The target was a bacterial OmpA-like domain-containing protein.

Target sequence: MVIKEKIPEANIVLAGHTDSSGTEKYNDNLSLLRAKAVESYLKDKRGMPPDRIIVKGYGENAPIATNETKEGQARNRRVELLAAGKEGPAERLTP

Starting antibody Fv, numbered sequentially along each chain: VH: QVQLVQSGAELKKPGSSVKVSCKASGYTITAFAVNWVKQAPGQGLEWIGRILPSKGRAHYNQDFKDKATLTVDKSTNTAYMELSSLRSEDTAVYYCARADNLYLVDWGQGTLVTVSS VL: DIQMTQSPSTLSASVGDRVTITCKASENNIHNLSWYQQKPGKAPKLLIYGVSNLQTGVPSRFSGSGSGTDFTLTISSLQPDDFATYYCGQADNYPDTFGQGTKVEVK

Folding the sequences together gives this model.
Amino acid sequence: MVIKEKIPEANIVLAGHTDSSGTEKYNDNLSLLRAKAVESYLKDKRGMPPDRIIVKGYGENAPIATNETKEGQARNRRVELLAAGKEGPAERLTP
Amino acid sequence: QVQLVQSGAELKKPGSSVKVSCKASGYTITAFAVNWVKQAPGQGLEWIGRILPSKGRAHYNQDFKDKATLTVDKSTNTAYMELSSLRSEDTAVYYCARADNLYLVDWGQGTLVTVSS
Amino acid sequence: DIQMTQSPSTLSASVGDRVTITCKASENNIHNLSWYQQKPGKAPKLLIYGVSNLQTGVPSRFSGSGSGTDFTLTISSLQPDDFATYYCGQADNYPDTFGQGTKVEVK
């Protein structure tokens, strides 16, 4: 997983997602854990203050590609970086 | 160019059922969730549910759990919504819509279902 | 369920006016707010996704902003094509919900 862009000044949201492998309940938890792993990285490696980060898991419910191919599944396994209250598009963070 | 084309208007009697179709072109219907939205005359938008094609499961607004049944036929690239035990308050335009991420990016033209005695 | 409350319900405006529509969420758990435009007899059309991102093909006079519970759609200079009803929507939290709508009509 690579963080390529500057951390925003405002609060950020880390939105975790999965492909459709496994149960919905498993993927709800996995998506949250995936986002928490990125949160830990931002705190430990980038010095991000803990109170600026919101973590949320979306499970398998918000695909951006088909889950019927390995390539599509890989695209769905992602953490998105959303800058709460800032202008501009959300960033995607992939493993 | 994604397109969702819905079946035509329906005039139904109370107690009957109706099945609305939503045929997709420009993409494979199983790739993304299909959402269904109700708009009663002169009213706003109300989410009915969505079907997650990878598992063939539907998730329903609790208000519609005993009213609507969502399915997909992969062979015809078509999503369906069946409404059962129709009542006058089921009179509305019903939309299907394709989700990309959390957003309803492509909408069908709508299907008017009128329930009258 | 997250209630989305729009203000105003109806807005009378003239071509060239700056129009502002607000959407207030009942809980601070909305991160991917969308805005939709609907004209009579037509399906809704996505305008803004992820609070502030302009959907492809939507004129740049439309913009979105906000955070927490308070979100805004702005039309910088109203055009004849913009008289319509506008809805905010969220799918961050089950069940998905929409605002009640804001009708923008000719003054």
């Amino acid at each position: 997983m690579v963080i390529k862009e500057k951390i925003p000044e405002a609060n950020i949201v880390l939105a975790g997602h999965t492909d459709s492998s496994g149960t919905e309940k498993y993927n709800d938890n996995l998506s949250l854990l995936r986002a928490k792993a990125v949160e830990s990285y931002l705190k430990d490696k980038r010095g991000m203050p803990p109170d600026r980060i919101i973590v949320k898991g979306y499970g398998e419910n918000a695909p951006i590609a088909t889950n019927e191919t390995k390539e599509g599944q890989a695209r769905n396994r992602r953490v998105e970086l959303l800058a709460a209250g800032k202008e501009g598009p959300a960033e995607r963070l992939t493993p | 160019q994604v397109q969702l084309v819905q079946s035509g208007a329906e005039l139904k009697k109370p107690g009957s059922s109706v099945k609305v179709s939503c045929k997709a072109s420009g993409y494979t219907i199983t790739a993304f969730a299909v959402n269904w939205v109700k708009q009663a005359p002169g009213q706003g938008l109300e989410w009915i549910g969505r079907i997650l094609p990878s598992k063939g499961r539907a998730h329903y607004n609790q208000d519609f759990k005993d009213k609507a049944t969502l399915t997909v036929d992969k062979s015809t690239n078509t999503a369906y919504m069946e409404l059962s035990s129709l009542r006058s308050e089921d009179t509305a335009v019903y939309y299907c819509a394709r989700a990309d991420n959390l957003y309803l990016v492509d909408w069908g033209q709508g299907t008017l279902v009128t329930v009258s005695s | 369920d997250i209630q989305m409350t729009q203000s105003p319900s109806t807005l009378s405006a003239s071509v060239g006016d700056r129009v502002t529509i607000t959407c207030k969420a009942s809980e601070n758990n909305i991160h991917n707010l969308s805005w939709y435009q609907q004209k009579p007899g037509k399906a809704p059309k996505l305008l803004i996704y992820g609070v502030s991102n302009l959907q492809t093909g939507v004129p740049s006079r439309f913009s979105g902003s906000g955070s927490g519970t308070d979100f805004t759609l702005t039309i910088s200079s109203l055009q004849p094509d913009d008289f319509a009803t506008y809805y905010c929507g969220q799918a961050d939290n089950y069940p998905d919900t929409f605002g009640q709508g804001t009708k923008v009509e000719v003054k």

All structures and outcomes here were computed, with each verdict resting on a predicted interface score rather than an experiment.

## Step 1: Heavy-chain loops and CDR-L1

The first mutations were VH Ser54→Asp (CDR-H2), VH Asp100→Val and Leu102→Phe (CDR-H3), and VL Ile30→Leu (CDR-L1). VH Leu102 lay against target Tyr58 and Ala62; the others made little or no contact.

The variant was superior by the score and became the parent sequence. VH Val100 packed on target Ile64, VH Phe102 kept leucine's partners, and VH Asp54 hydrogen-bonded to target Asn67, despite nearby Glu60. Better nonpolar coverage probably helped.

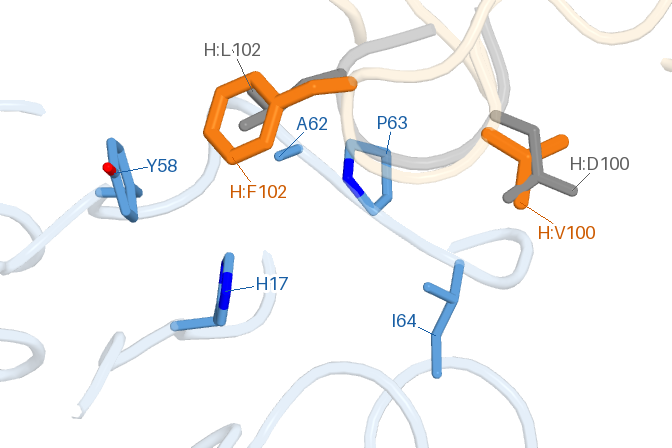
VH Leu102→Phe and Asp100→Val near target Tyr58, Ala62 and Ile64, with old side chains gray, new ones orange and target residues blue. The close-ups each come from a single predicted structure, whose polar contacts are dashed; the text goes by what most predictions agree on, which may be fewer bonds.

## Step 2: Glycine in CDR-H3

VH Asp54→Ile and Asn101→Gly accompanied VL Asp92→Glu (CDR-L3). VH Asp54 had contacted target Ser20 and Asn67, and VL Asp92 target Lys56. VH Asn101 had touched target Ile64 and hydrogen-bonded to Glu80 and the Pro63 backbone.

This combination scored as inferior. VH Ile54 still reached target Asn67 and VL Glu92 kept the Lys56 salt bridge, but VH Gly101 retained only the backbone bond. Glycine may have loosened the loop.

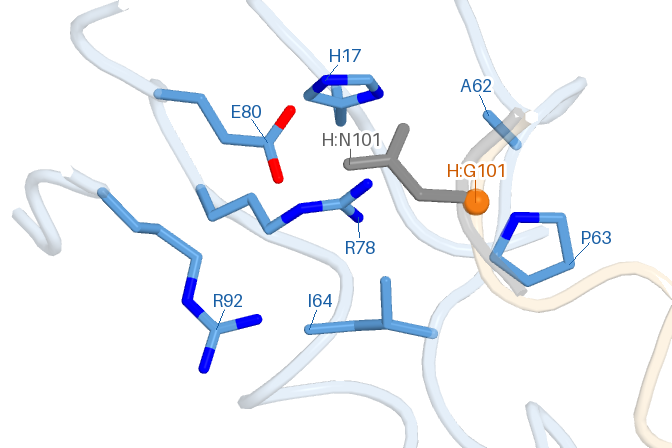
VH Asn101→Gly near target Pro63, Ile64 and Glu80.

## Step 3: Two tyrosines and a glutamate

VH Leu52→Tyr (CDR-H2) joined VL His31→Tyr (CDR-L1) and Asp92→Glu. The original residues had contacted, respectively, target Asn61; Val13, Lys56, Tyr58 and Leu82; and Lys56.

The score rated the result superior, and it was carried forward. VH Tyr52 hydrogen-bonded to the target's Asn61 backbone, VL Tyr31 reached target Ala84, and VL Glu92 switched to target Tyr58. Tyrosine, offering both a ring and a hydroxyl, plausibly suited these partly polar surfaces.

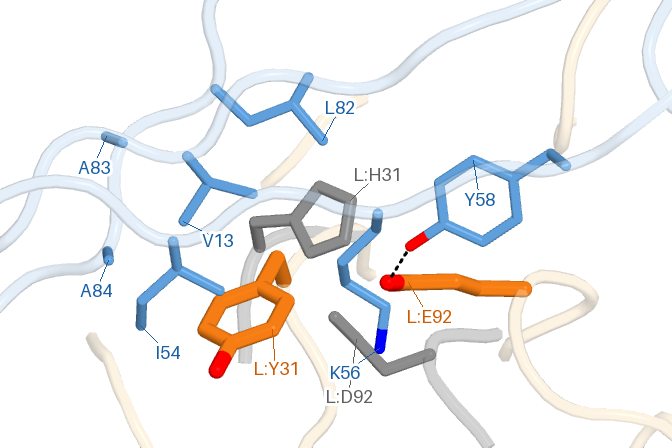
VL His31→Tyr and Asp92→Glu near target Val13, Lys56, Tyr58 and Ala84.

## Step 4: CDR-H1 and CDR-H3

Next came VH Thr30→Ile (CDR-H1), Val100→Ala and Asn101→Glu. Thr30 had hydrogen-bonded to target Glu68, while the other two shared target Ile64.

The design was inferior to its parent. VH Ile30 could not hydrogen-bond through its side chain, and VH Ala100 lost its contact. VH Glu101 paired with target Arg92 but approached Glu80, where repulsion may have added to those losses.

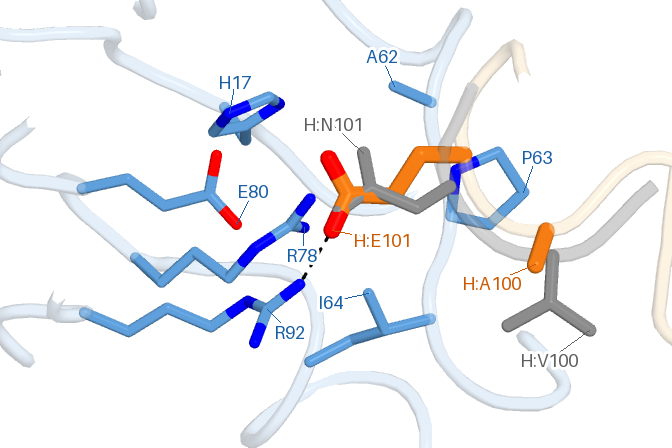
VH Asn101→Glu and Val100→Ala near target Ile64, Glu80 and Arg92.

## Step 5: All three heavy-chain loops

This step combined VH Ala33→Phe (CDR-H1), Asp54→Ile and Asn101→Ser. Ala33 had no stable partner, Asp54 hydrogen-bonded to target Ser20, and Asn101 contacted target Pro63, Ile64 and Glu80.

A superior score made this the parent sequence. VH Phe33 covered target Asn61 and Pro63, VH Ile54 met target Asn67, and VH Tyr52 shifted onto target Ser20, Pro63 and Asn67. VH Ser101 kept only the backbone bond. Two rings against the target's proline may explain the gain.

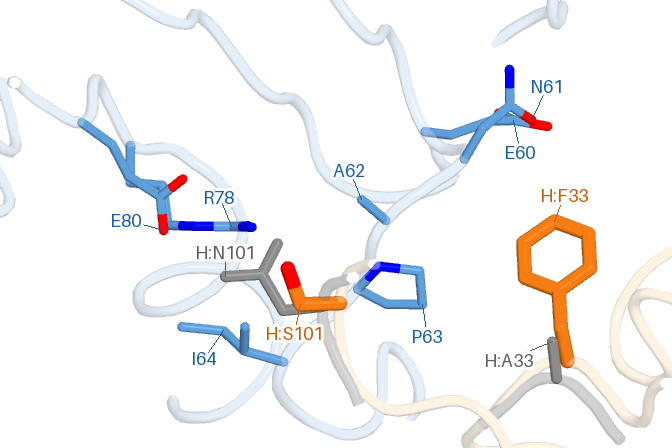
VH Asn101→Ser and Ala33→Phe near target Asn61, Pro63 and Glu80.

## Step 6: Exchanging two aromatic residues

VH Thr28→Ile (CDR-H1) and Phe102→His were tested with VL Tyr31→Val. VH Thr28 had grazed target Glu68, VH Phe102 had touched target His17, Tyr58 and Ala62, and VL Tyr31 target Val13, Lys56 and Ala84.

The score was essentially unchanged, and the parent stayed. VH His102 still covered target Tyr58 and Ala62, and VL Val31 contacted target Val13, Leu82 and Ala84, so both apparently preserved enough packing.

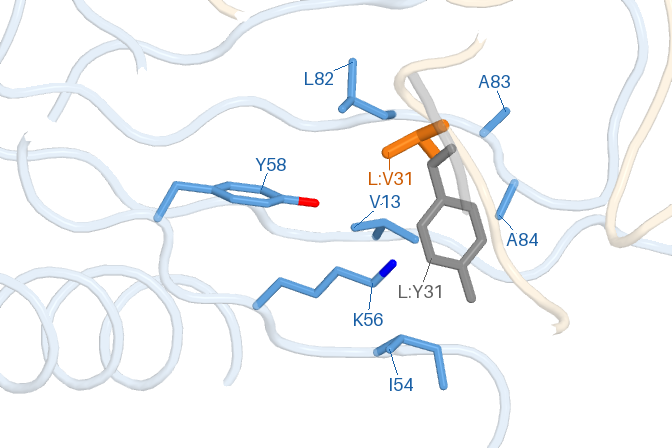
VL Tyr31→Val near target Val13, Leu82 and Ala84.

## Step 7: The periphery

VH Gly56→Asp (CDR-H2) came with VL Asn29→Val (CDR-L1) and Asp96→Trp (CDR-L3). Only VL Asn29 had a steady contact, a backbone hydrogen bond to target Lys56.

The variant proved superior and replaced the parent. None of the new residues touched the target consistently, so direct contacts did not explain this. The effect may have been indirect: VH Arg50 gained a hydrogen bond to the target's Asn61 backbone, and VL Leu30 reached target Val13.

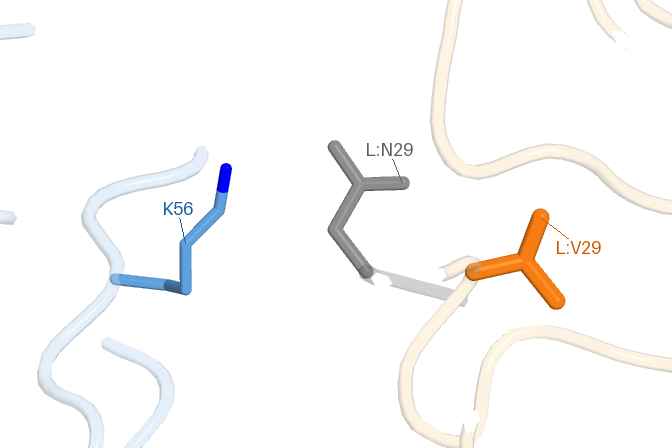
VL Asn29→Val near target Lys56.

## Step 8: CDR-H1 and CDR-H2

The mutations were VH Ala31→Leu, Phe33→Leu and Tyr52→Gln. Ala31 had rested on target Thr66, and both rings on target Pro63, with Tyr52 also contacting target Ser20 and Asn67.

By the score, this was far inferior. VH Leu31 added target Glu68 and VH Leu33 kept target Pro63, but VH Gln52 made only a hydrogen bond to target Glu60. Removing both rings was the likely cost.

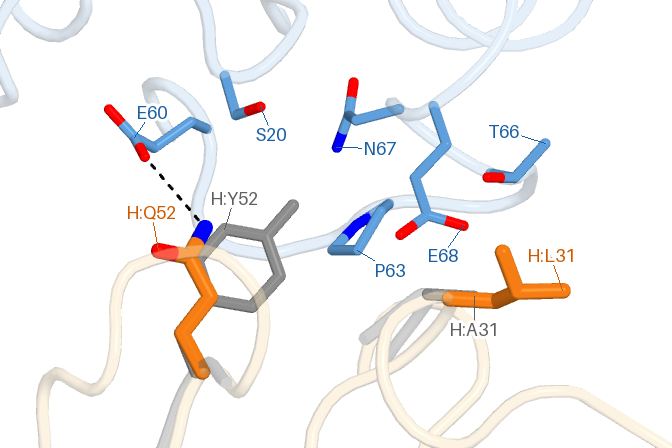
VH Tyr52→Gln and Ala31→Leu near target Glu60, Pro63 and Thr66.

## Step 9: Smaller side chains

VH Thr30→Ser, Tyr52→Thr and Arg57→Ala (CDR-H2) accompanied VL Tyr31→Ala. VH Arg57 had formed salt bridges with target Glu24 and Glu60. VL Tyr31 had covered target Val13 and Leu82 to Ala84, hydrogen-bonding to the Asn11 and Ala84 backbones.

The outcome was an inferior score. VH Ser30 preserved threonine's bond to target Glu68, but VH Thr52 and Ala57 lost contact, and VL Ala31 kept only target Leu82. These side chains were probably too short.

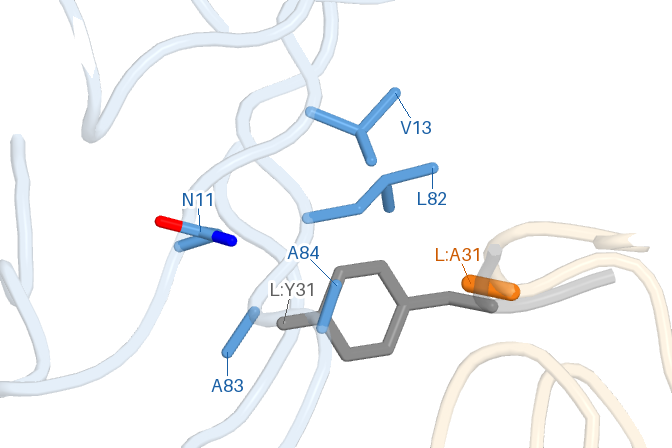
VL Tyr31→Ala near target Val13, Leu82 and Ala84.

## Step 10: CDR-H2 and CDR-H3

VH Tyr52→Leu, Val100→Tyr and Ser101→Asp altered three neighbors of the target's Pro63–Ile64 segment.

The variant ranked as inferior. VH Tyr100 kept target Ile64, but VH Leu52 merely brushed target Glu60. VH Asp101 paired with target Arg78 while approaching Glu80. Lost ring packing, repulsion or both could have been responsible.

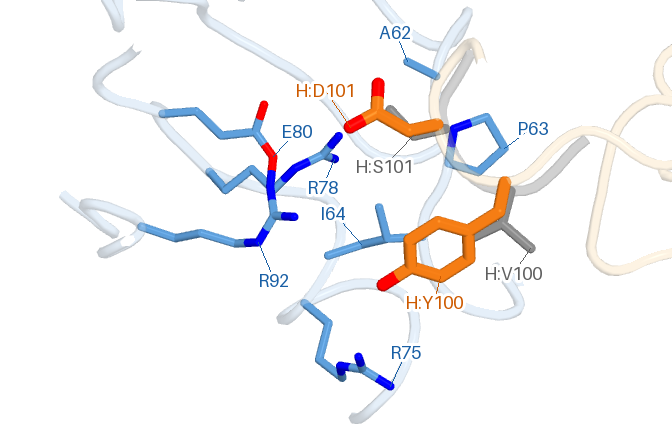
VH Ser101→Asp and Val100→Tyr near target Ile64, Arg78 and Glu80.

## Step 11: Proline and two charges

VH Phe33→Pro and Ser101→Glu, both at contacts with target Pro63, were combined with VL Tyr31→Arg beside target Val13 and Leu82 to Ala84.

The score judged them inferior. VH Pro33 lost target Asn61, and VL Arg31 lost target Val13 and both hydrogen bonds. VH Glu101 paired with target Arg78 but lay near Glu80, again suggesting a poor site for an acid.

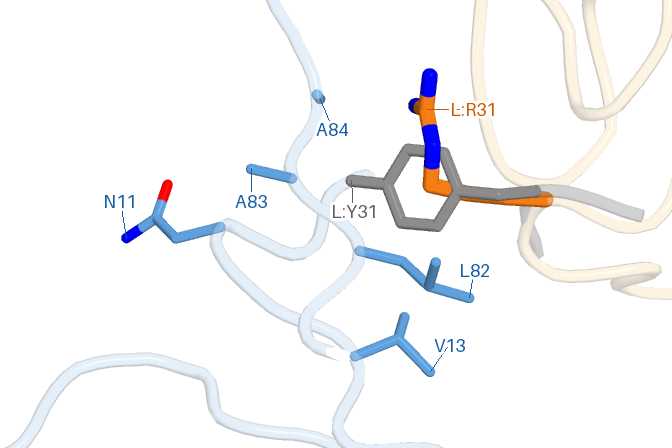
VL Tyr31→Arg near target Asn11, Val13 and Ala84.

## Step 12: The light chain

This step tried VL Leu30→Trp, Asn53→Phe (CDR-L2) and Glu92→Ser. Leu30 had packed on target Val13, Ile54 and Lys56, Asn53 had skimmed target Gly88 and Pro89, and Glu92 had engaged target Lys56 and Tyr58.

This set was inferior by the score. VL Trp30 lost target Val13, and VL Phe53 and Ser92 had no steady partners. Losing the salt bridge and hydrogen bond of VL Glu92 plausibly mattered.

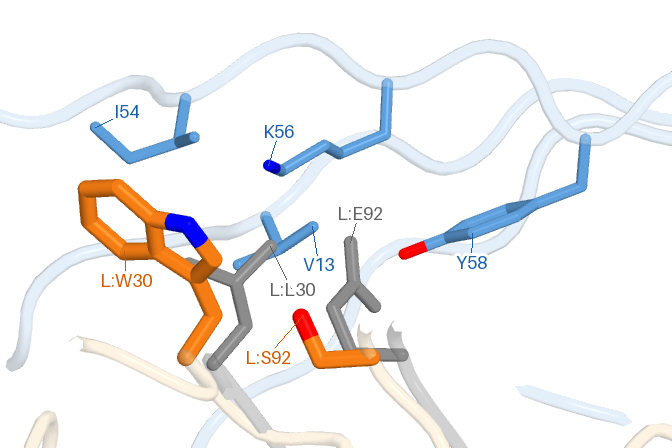
VL Leu30→Trp and Glu92→Ser near target Val13, Lys56 and Tyr58.

## Step 13: Redistributing aromatic residues

VH Phe32→Ile, Phe33→Thr, Ser101→Tyr and Phe102→Tyr changed residues that together contacted target Tyr58 and Asn61 to Ala65.

The design scored as far inferior. Its binding orientation could not be predicted reliably, so no contacts could explain the decline.

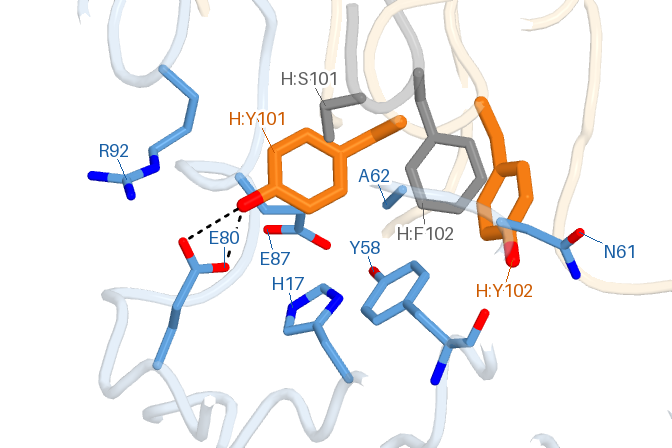
VH Ser101→Tyr and Phe102→Tyr near target Tyr58, Ala62 and Glu80.

## Step 14: CDR-H3 and CDR-L2

VH Val100→Tyr and Ser101→Asn, at contacts with target Ile64 and Pro63, joined VL Asn53→Ser, on the fringe near target Gly88.

Variant and parent were comparable, and the parent was retained. VH Tyr100 packed on target Ile64, and VH Asn101 regained its hydrogen bond to target Glu80. This tolerance suggested that VH Tyr100 was not the main problem in step 10.

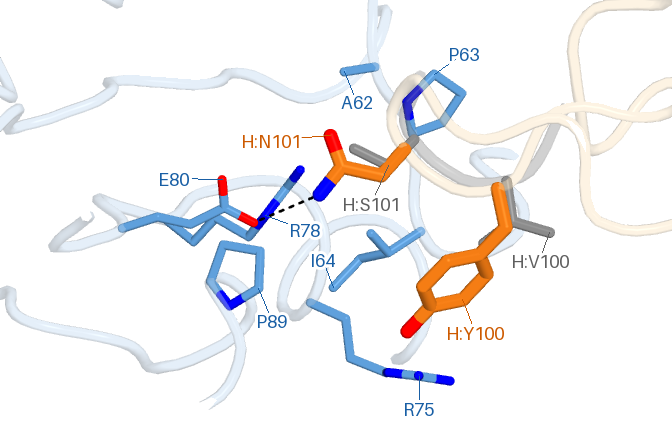
VH Ser101→Asn and Val100→Tyr near target Pro63, Ile64 and Glu80.

## Step 15: Three contact patches

VH Arg57→Asn, VH Phe102→Asp and VL Tyr31→Met altered contacts with, respectively, target Glu24 and Glu60; Tyr58 and Ala62; and the Val13 patch.

An inferior score followed. VH Asn57 traded salt bridges for one hydrogen bond to target Glu24, VH Asp102 left target Tyr58, and VL Met31 lost target Val13 and both hydrogen bonds. Each loss may have contributed.

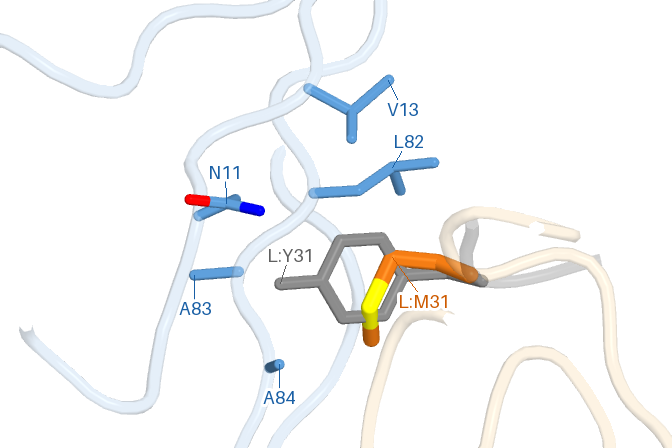
VL Tyr31→Met near target Val13, Leu82 and Ala84.

## The resulting design

The best design came from step 7 and carried the mutations of steps 1, 3, 5 and 7. It was far superior to the start by the score, with a confidently predicted interface.

Final sequence: VH: QVQLVQSGAELKKPGSSVKVSCKASGYTITAFFVNWVKQAPGQGLEWIGRIYPIKDRAHYNQDFKDKATLTVDKSTNTAYMELSSLRSEDTAVYYCARAVSFYLVDWGQGTLVTVSS VL: DIQMTQSPSTLSASVGDRVTITCKASENVLYNLSWYQQKPGKAPKLLIYGVSNLQTGVPSRFSGSGSGTDFTLTISSLQPDDFATYYCGQAENYPWTFGQGTKVEVK

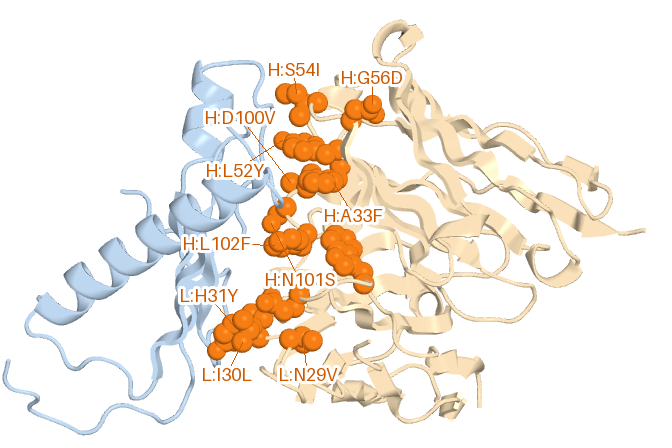
The final complex, with the target pale blue, the binder pale orange and side chains differing from the start as orange spheres.

Because mutations came in groups, individual preferences remain inferences. The predictions favor covering the target's Asn61–Ala65 loop with aromatic rings at VH 32, 33 and 52, plus valine or tyrosine at VH 100. A small, neutral serine or asparagine suits VH 101, whose backbone bonds to target Pro63, and a ring at VH 102 suits target Tyr58 and Ala62.

Around this core, they favor VH Lys55 and Arg57 against target Glu60 and Glu24, a hydroxyl at VH 30 for target Glu68, and VL Glu92 for target Lys56 and Tyr58. The nonpolar patch around target Val13 suits leucine at VL 30 and tyrosine or valine at VL 31.

The changes to avoid, by these predictions, are acids at VH 101 or 102, glycine at VH 101, removing the rings at VH 33 and 52, and shortening the side chains that form salt bridges.